# Fitting a nanobody to a mixed protein surface

How does a binder cover exposed hydrocarbon without stranding the polar groups beside it? That is the problem at this site on a peptidase M15A C-terminal domain-containing protein from a hydrothermal vent metagenome. Nonpolar side chains, charges and exposed backbone all lie close together.

The target, possibly one domain of the full protein: MSLIFFKMDEFVCGCGCGRNEIDPGFVAILDKIRTTYYDRPLVVTSGYRCPEWDKKVGGKGNHPTGSAVDMLVSKGTNMYDFTQACFAMGIPRVIVYRDKPHIHIDTVADKPKGVFVL

The starting nanobody: EVQLVESGGGLVQPGGSLRLSCAASGRTISTLNMAWFRQAPGQEREFVAGIVVSEDTTLYADSVRGRFTNSRDNSKNTLYLQMNSLRAEDTAVYYCAAVDADRSINGFAPSSYDYWGQGTLVTVSS

Computed backbone of the complex, before any changes:
């Protein structure tokens, strides 16, 4: 198994603790989205978060599972195409933020499918 | 090959301003994601601000948001960092970094950037 566009160390916790428990299977999905469906550069703004950091930044436990990522995707056409690519790969959850430049996607178990606006 | 040369660092009093420049050669900056990082003595390199070409967006660290402005001049192939309301904690060596804009990267991680300048020292001291 080899990644074409992403490196595993790009998902390290943003707090500086050095932890990175991102799920390799999730990263493989992201790489496939990039290579096959979206075919445009993707910029990670948050990958794995340790539980302490996730709590501190107001997270709800998604990023500590290693199955969630925030990506920089502009609203409009890029976001339409990105979400279409995510659905093609079976991503069940997408969160769009009115006032932030990133989009959240995850495959966290036991959460409802949908596109949510916050 | 891409080369980056920073300039504009110096000694400034708290509350003051500086403008840093990063002159790029070897590639046009329209093909590069570019960022400023900084490193204080005894600390890891810290993301400051970055321009993402594919999204036409600037990312800022929370610690500098509202005080620093990232911009570029394609005709001069140069990235700028306007630093206002400087504080003692802004004291650091500031580095310009770049990576091909067609890469998928972590925009905040130093390991995502392939090209680095040698740095310019900013000292904020009374």

Every structure and every verdict on binding here comes from computation, and none from experiment. Residues are numbered sequentially along each chain, without an antibody numbering scheme.

The nanobody's CDR3 loop runs along the target strand V43 to T45, while CDR2 sits by target L72 to S74. Each design makes a substitution in the parent, the best nanobody so far.

## 1. What does S104N do in CDR3?

Prediction: It ranks higher and becomes the parent. Like serine, asparagine rests against target F5, F6 and L42 and hydrogen-bonds to R34 and the L42 backbone. The partners are unchanged, so the contacts leave the gain unexplained.

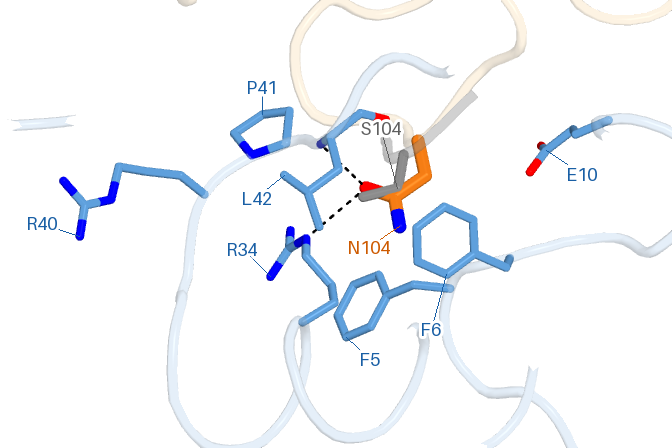
S104N near target F5, F6, R34 and L42, with the old side chain gray, the new one orange and target residues blue. In every panel, a dashed line is a polar contact in that particular model; only those that persist from model to model count as bonds in the text.

## 2. How does E55W fare in CDR2?

Prediction: It ranks far lower, with no reliable bound arrangement. The parent's glutamate lies against target L72 and V73 and hydrogen-bonds to S74 and N78. A rigid indole may be too bulky for that space.

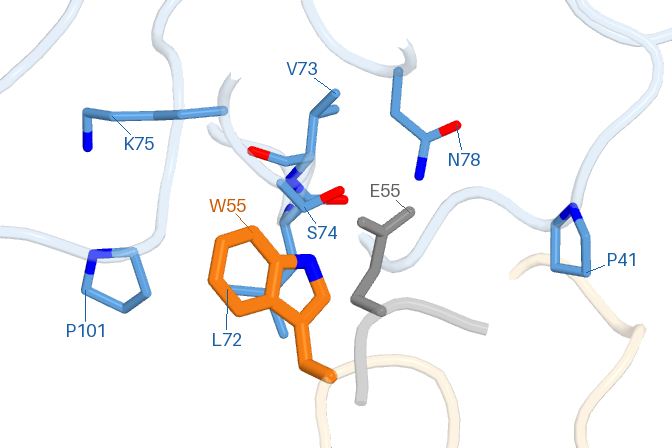
E55W with target L72, V73, S74 and N78.

## 3. What about D102M in CDR3?

Prediction: The ranking holds level, and the parent stays. Aspartate only grazes target R34 and P41, while methionine settles against P41. That added nonpolar contact seems to count for little.

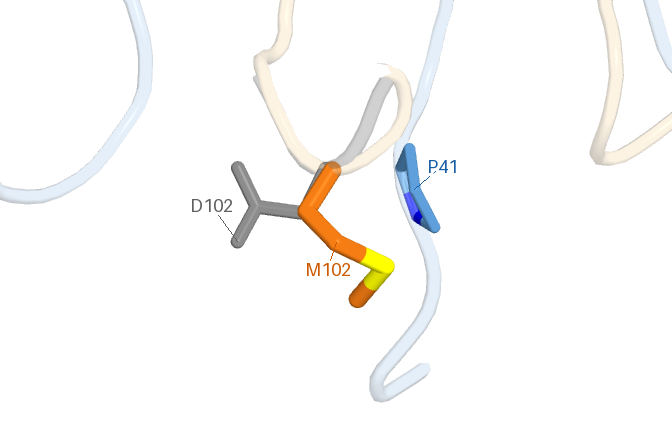
D102M beside target P41.

## 4. Where does I105Y leave the ranking?

Prediction: Far higher, and this design is the new parent. Tyrosine keeps isoleucine's contact with target V43 and its backbone hydrogen bonds to L42 and V44. Elsewhere, binder V52 loses touch with target V43, and binder L59 with target T45. The broad ring may cover the strand better, though the contacts alone do not explain so large a gain.

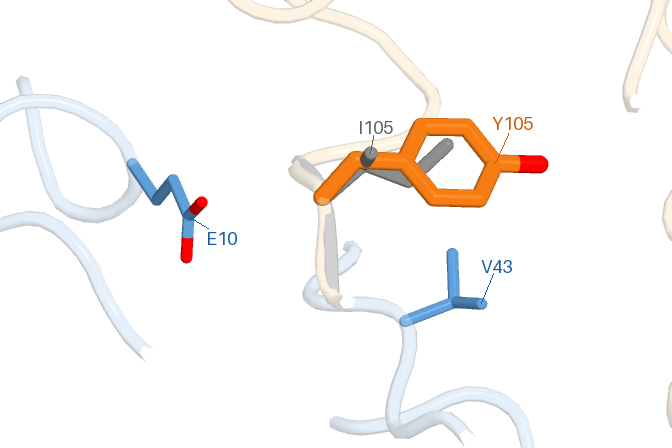
I105Y with target E10 and V43.

## 5. How does N104T compare?

Prediction: It is roughly even, so asparagine stays. Threonine preserves the contacts with target F5, F6 and L42 and the hydrogen bonds to R34 and the L42 backbone. It lies less closely against R34, while binder L59 regains target T45. Either compact polar residue appears to serve.

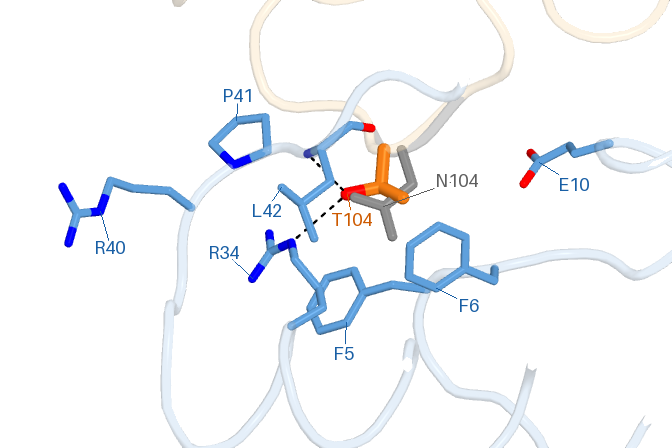
N104T among target F5, F6, R34 and L42.

## 6. What follows from S112I in CDR3?

Prediction: The design falls far behind, and its placement on the target becomes uncertain. The parent's serine only brushes target E10, which hardly accounts for the drop. A branched hydrocarbon may sit poorly beside that charge, or may disturb the loop.

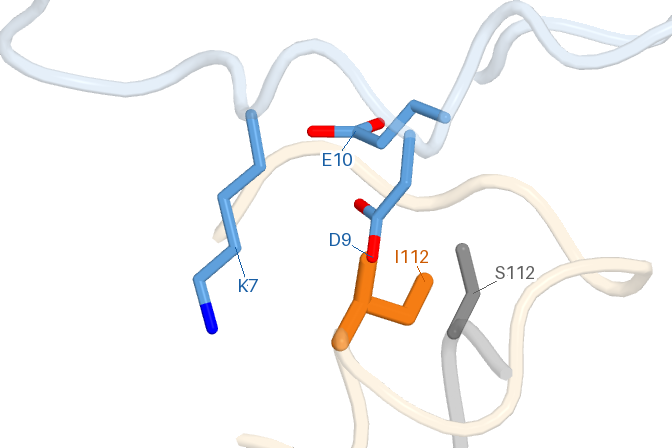
S112I near target K7, D9 and E10.

## 7. What happens with S54P in CDR2?

Prediction: It ranks much lower. Serine touches target P41, whereas proline makes no consistent contact. Neighboring binder E55 also loses its contacts with target L72 and V73 and a backbone hydrogen bond to S74. Proline's constrained backbone probably reshapes the loop.

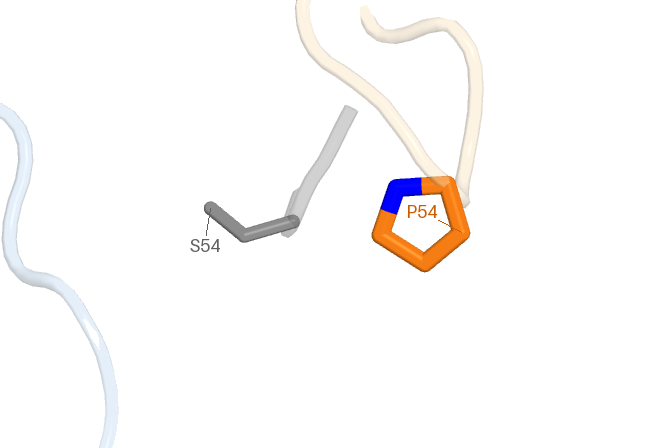
S54P with the old binder overlaid on the new pose and no target residue near enough to draw.

## 8. Does D102S change the picture?

Prediction: The ranking is essentially unchanged, and the parent is kept. Serine skims target R34 and P41 just as aspartate does. With methionine also neutral, this position looks peripheral.

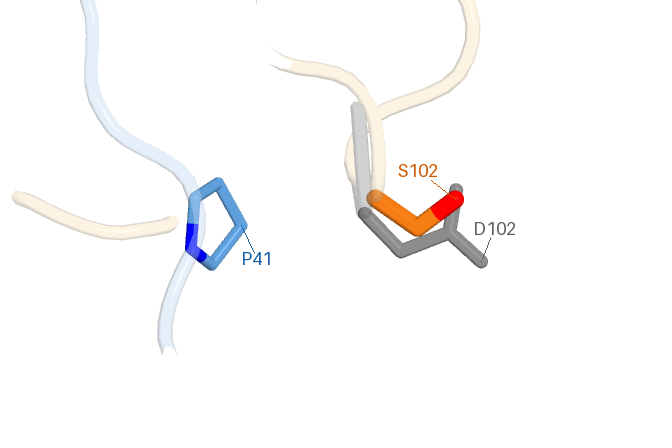
D102S beside target P41.

## 9. What does G107V do in CDR3?

Prediction: It comes out ahead and is carried forward. Glycine offers a backbone hydrogen bond to target V44. Valine keeps it and adds contact with V43 and T45, while binder V52 returns to target V43. Valine favors extended backbones, so it plausibly supports the strand pairing while covering nearby surface.

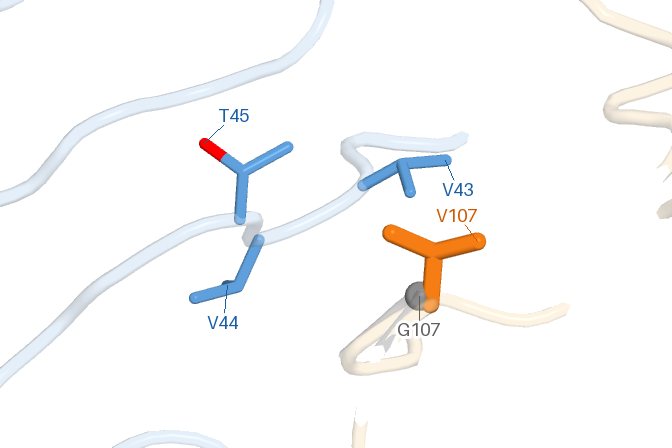
G107V along target V43, V44 and T45.

## 10. How does N104W fare?

Prediction: It ranks far below the parent, and no dependable complex emerges. Asparagine fits against target F5, F6 and L42 while hydrogen-bonding to the L42 backbone. Despite those aromatic neighbors, there is probably too little room for tryptophan.

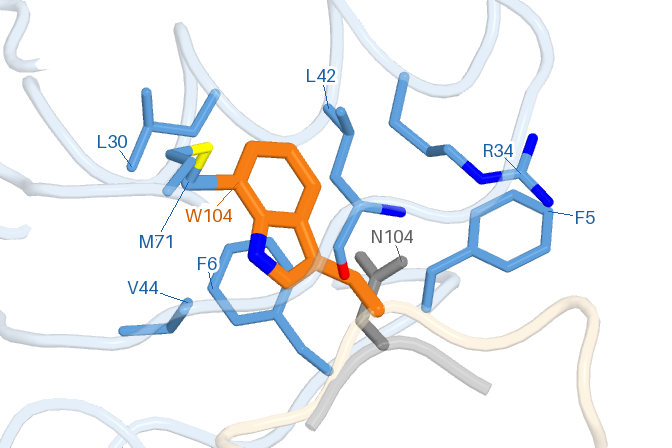
N104W with target F5, F6, R34 and L42.

## 11. And N104D?

Prediction: It ties, approximately, and is not adopted. Aspartate keeps the contact with target F6 and the hydrogen bond to the L42 backbone, and forms a salt bridge with R34. It gives up asparagine's side-on contact with F5 and L42. The gain and loss may cancel.

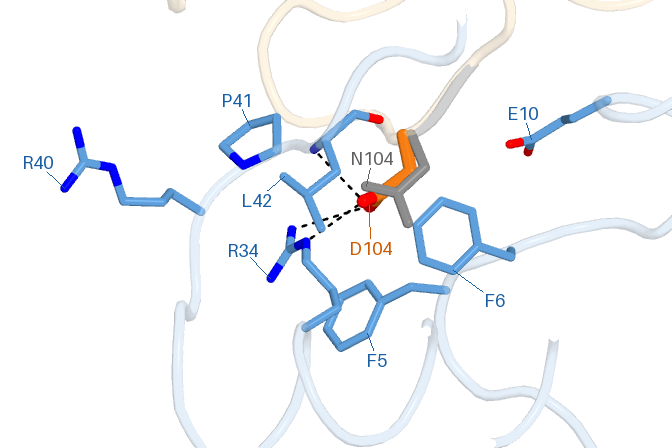
N104D among target F5, F6, R34 and L42.

## 12. What comes of T57Q in CDR2?

Prediction: It ranks about the same, leaving the parent in place. Both residues touch target L72, and the longer glutamine also hydrogen-bonds to S74. That bond may do little more than replace one with water.

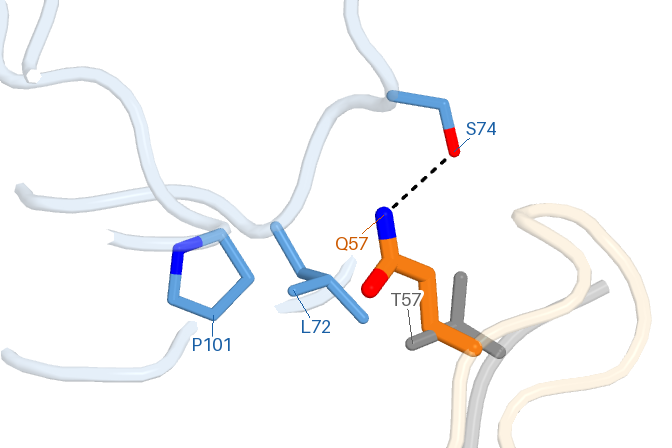
T57Q near target L72, S74 and P101.

## 13. Where does V107I land?

Prediction: Level with the parent, which keeps valine. Isoleucine makes the same contacts with target V43 and T45 and the same backbone bond to V44, while binder V52 slips off target V43. The extra carbon brings no apparent benefit.

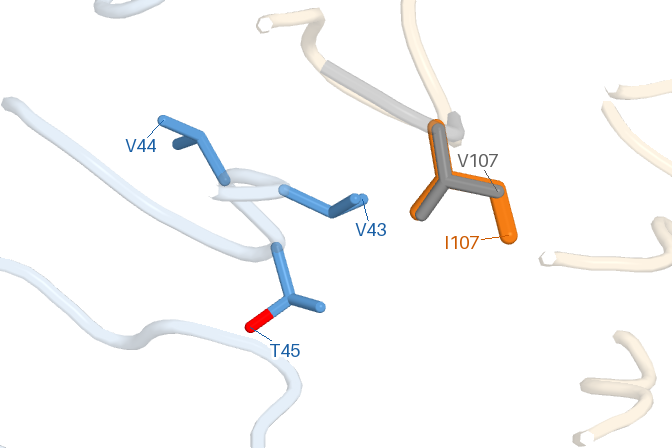
V107I along target V43, V44 and T45.

## 14. How does T57V compare?

Prediction: The ranking hardly moves, and threonine stays. Valine has a similar shape and meets target L72 as threonine does. Glutamine shares that contact too, suggesting that polarity matters little here.

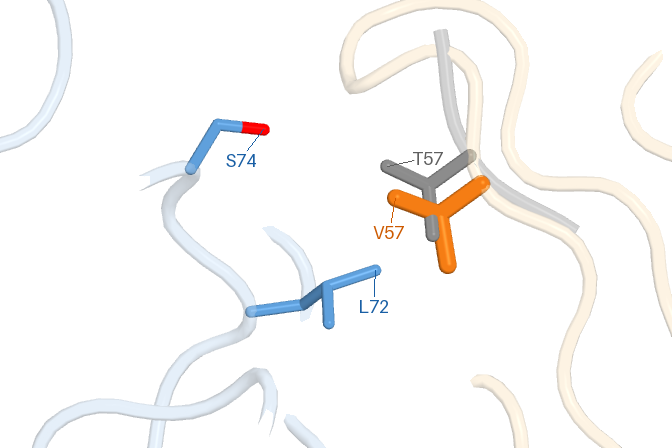
T57V with target L72 and S74.

## 15. What is the effect of E55D?

Prediction: This design comes out behind. Aspartate keeps the charge but only grazes target L72 and S74, losing glutamate's contact with V73 and its hydrogen bonds to S74 and N78. Binder V52 and S54 also part from target V43 and P41, respectively. The shorter chain may place charge where hydrocarbon fits better.

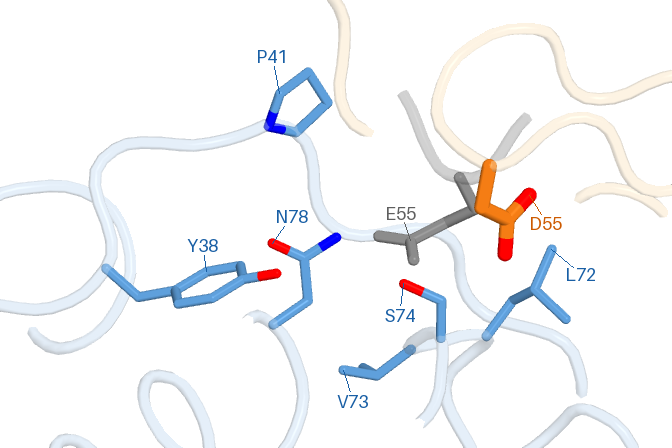
E55D near target L72, V73, S74 and N78.

## 16. What about E55V?

Prediction: It ranks alongside the parent, which is retained. Valine lies against target L72, V73 and S74 without glutamate's hydrogen bonds, and binder T57 loses target L72. Taken with aspartate and tryptophan, this suggests that modestly sized nonpolar contact matters more here than charge.

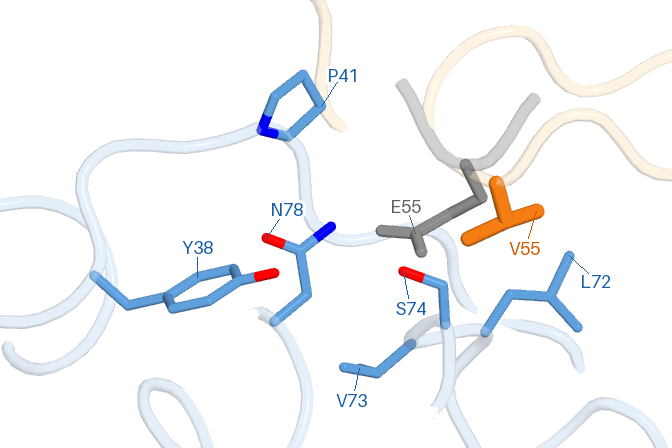
E55V near target L72, V73, S74 and N78.

## What this target wants

The best design overall is design 9, S104N/I105Y/G107V. It ranks far higher than the start, and its interface is predicted with confidence.

Its sequence: EVQLVESGGGLVQPGGSLRLSCAASGRTISTLNMAWFRQAPGQEREFVAGIVVSEDTTLYADSVRGRFTNSRDNSKNTLYLQMNSLRAEDTAVYYCAAVDADRNYNVFAPSSYDYWGQGTLVTVSS

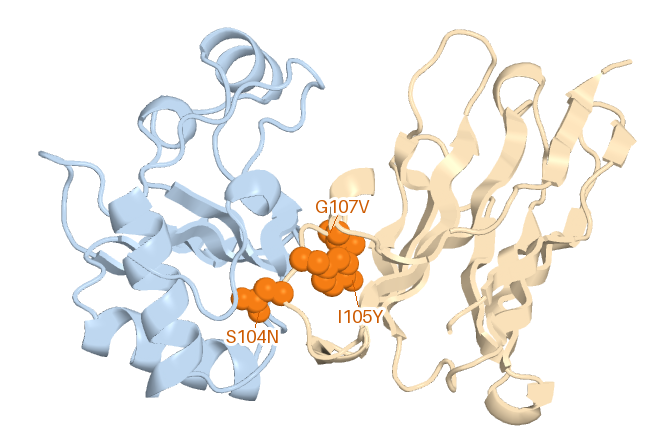
The final complex, with the target pale blue, the binder pale orange and the side chains that differ from the start as orange spheres.

The predictions favor a CDR3 that pairs its backbone with target V44 and covers the side chains on either side. That means tyrosine at binder position 105, against target V43, and valine or isoleucine at 107, against V43 and T45. Position 104 suits a compact polar residue that can hydrogen-bond to the target L42 backbone: asparagine, threonine or aspartate. Binder R103 and N106 engage target E10, and binder F108 meets T45, though none of these positions is varied.

In CDR2, the predictions favor glutamate or valine at 55, against target L72 and V73, and accept threonine, glutamine or valine at 57. CDR3 position 102 is similarly tolerant. The added hydrogen bond at 57 and salt bridge at 104 bring no net predicted gain. The choices to avoid are tryptophan at 55 or 104, aspartate at 55, proline at 54 and isoleucine at 112.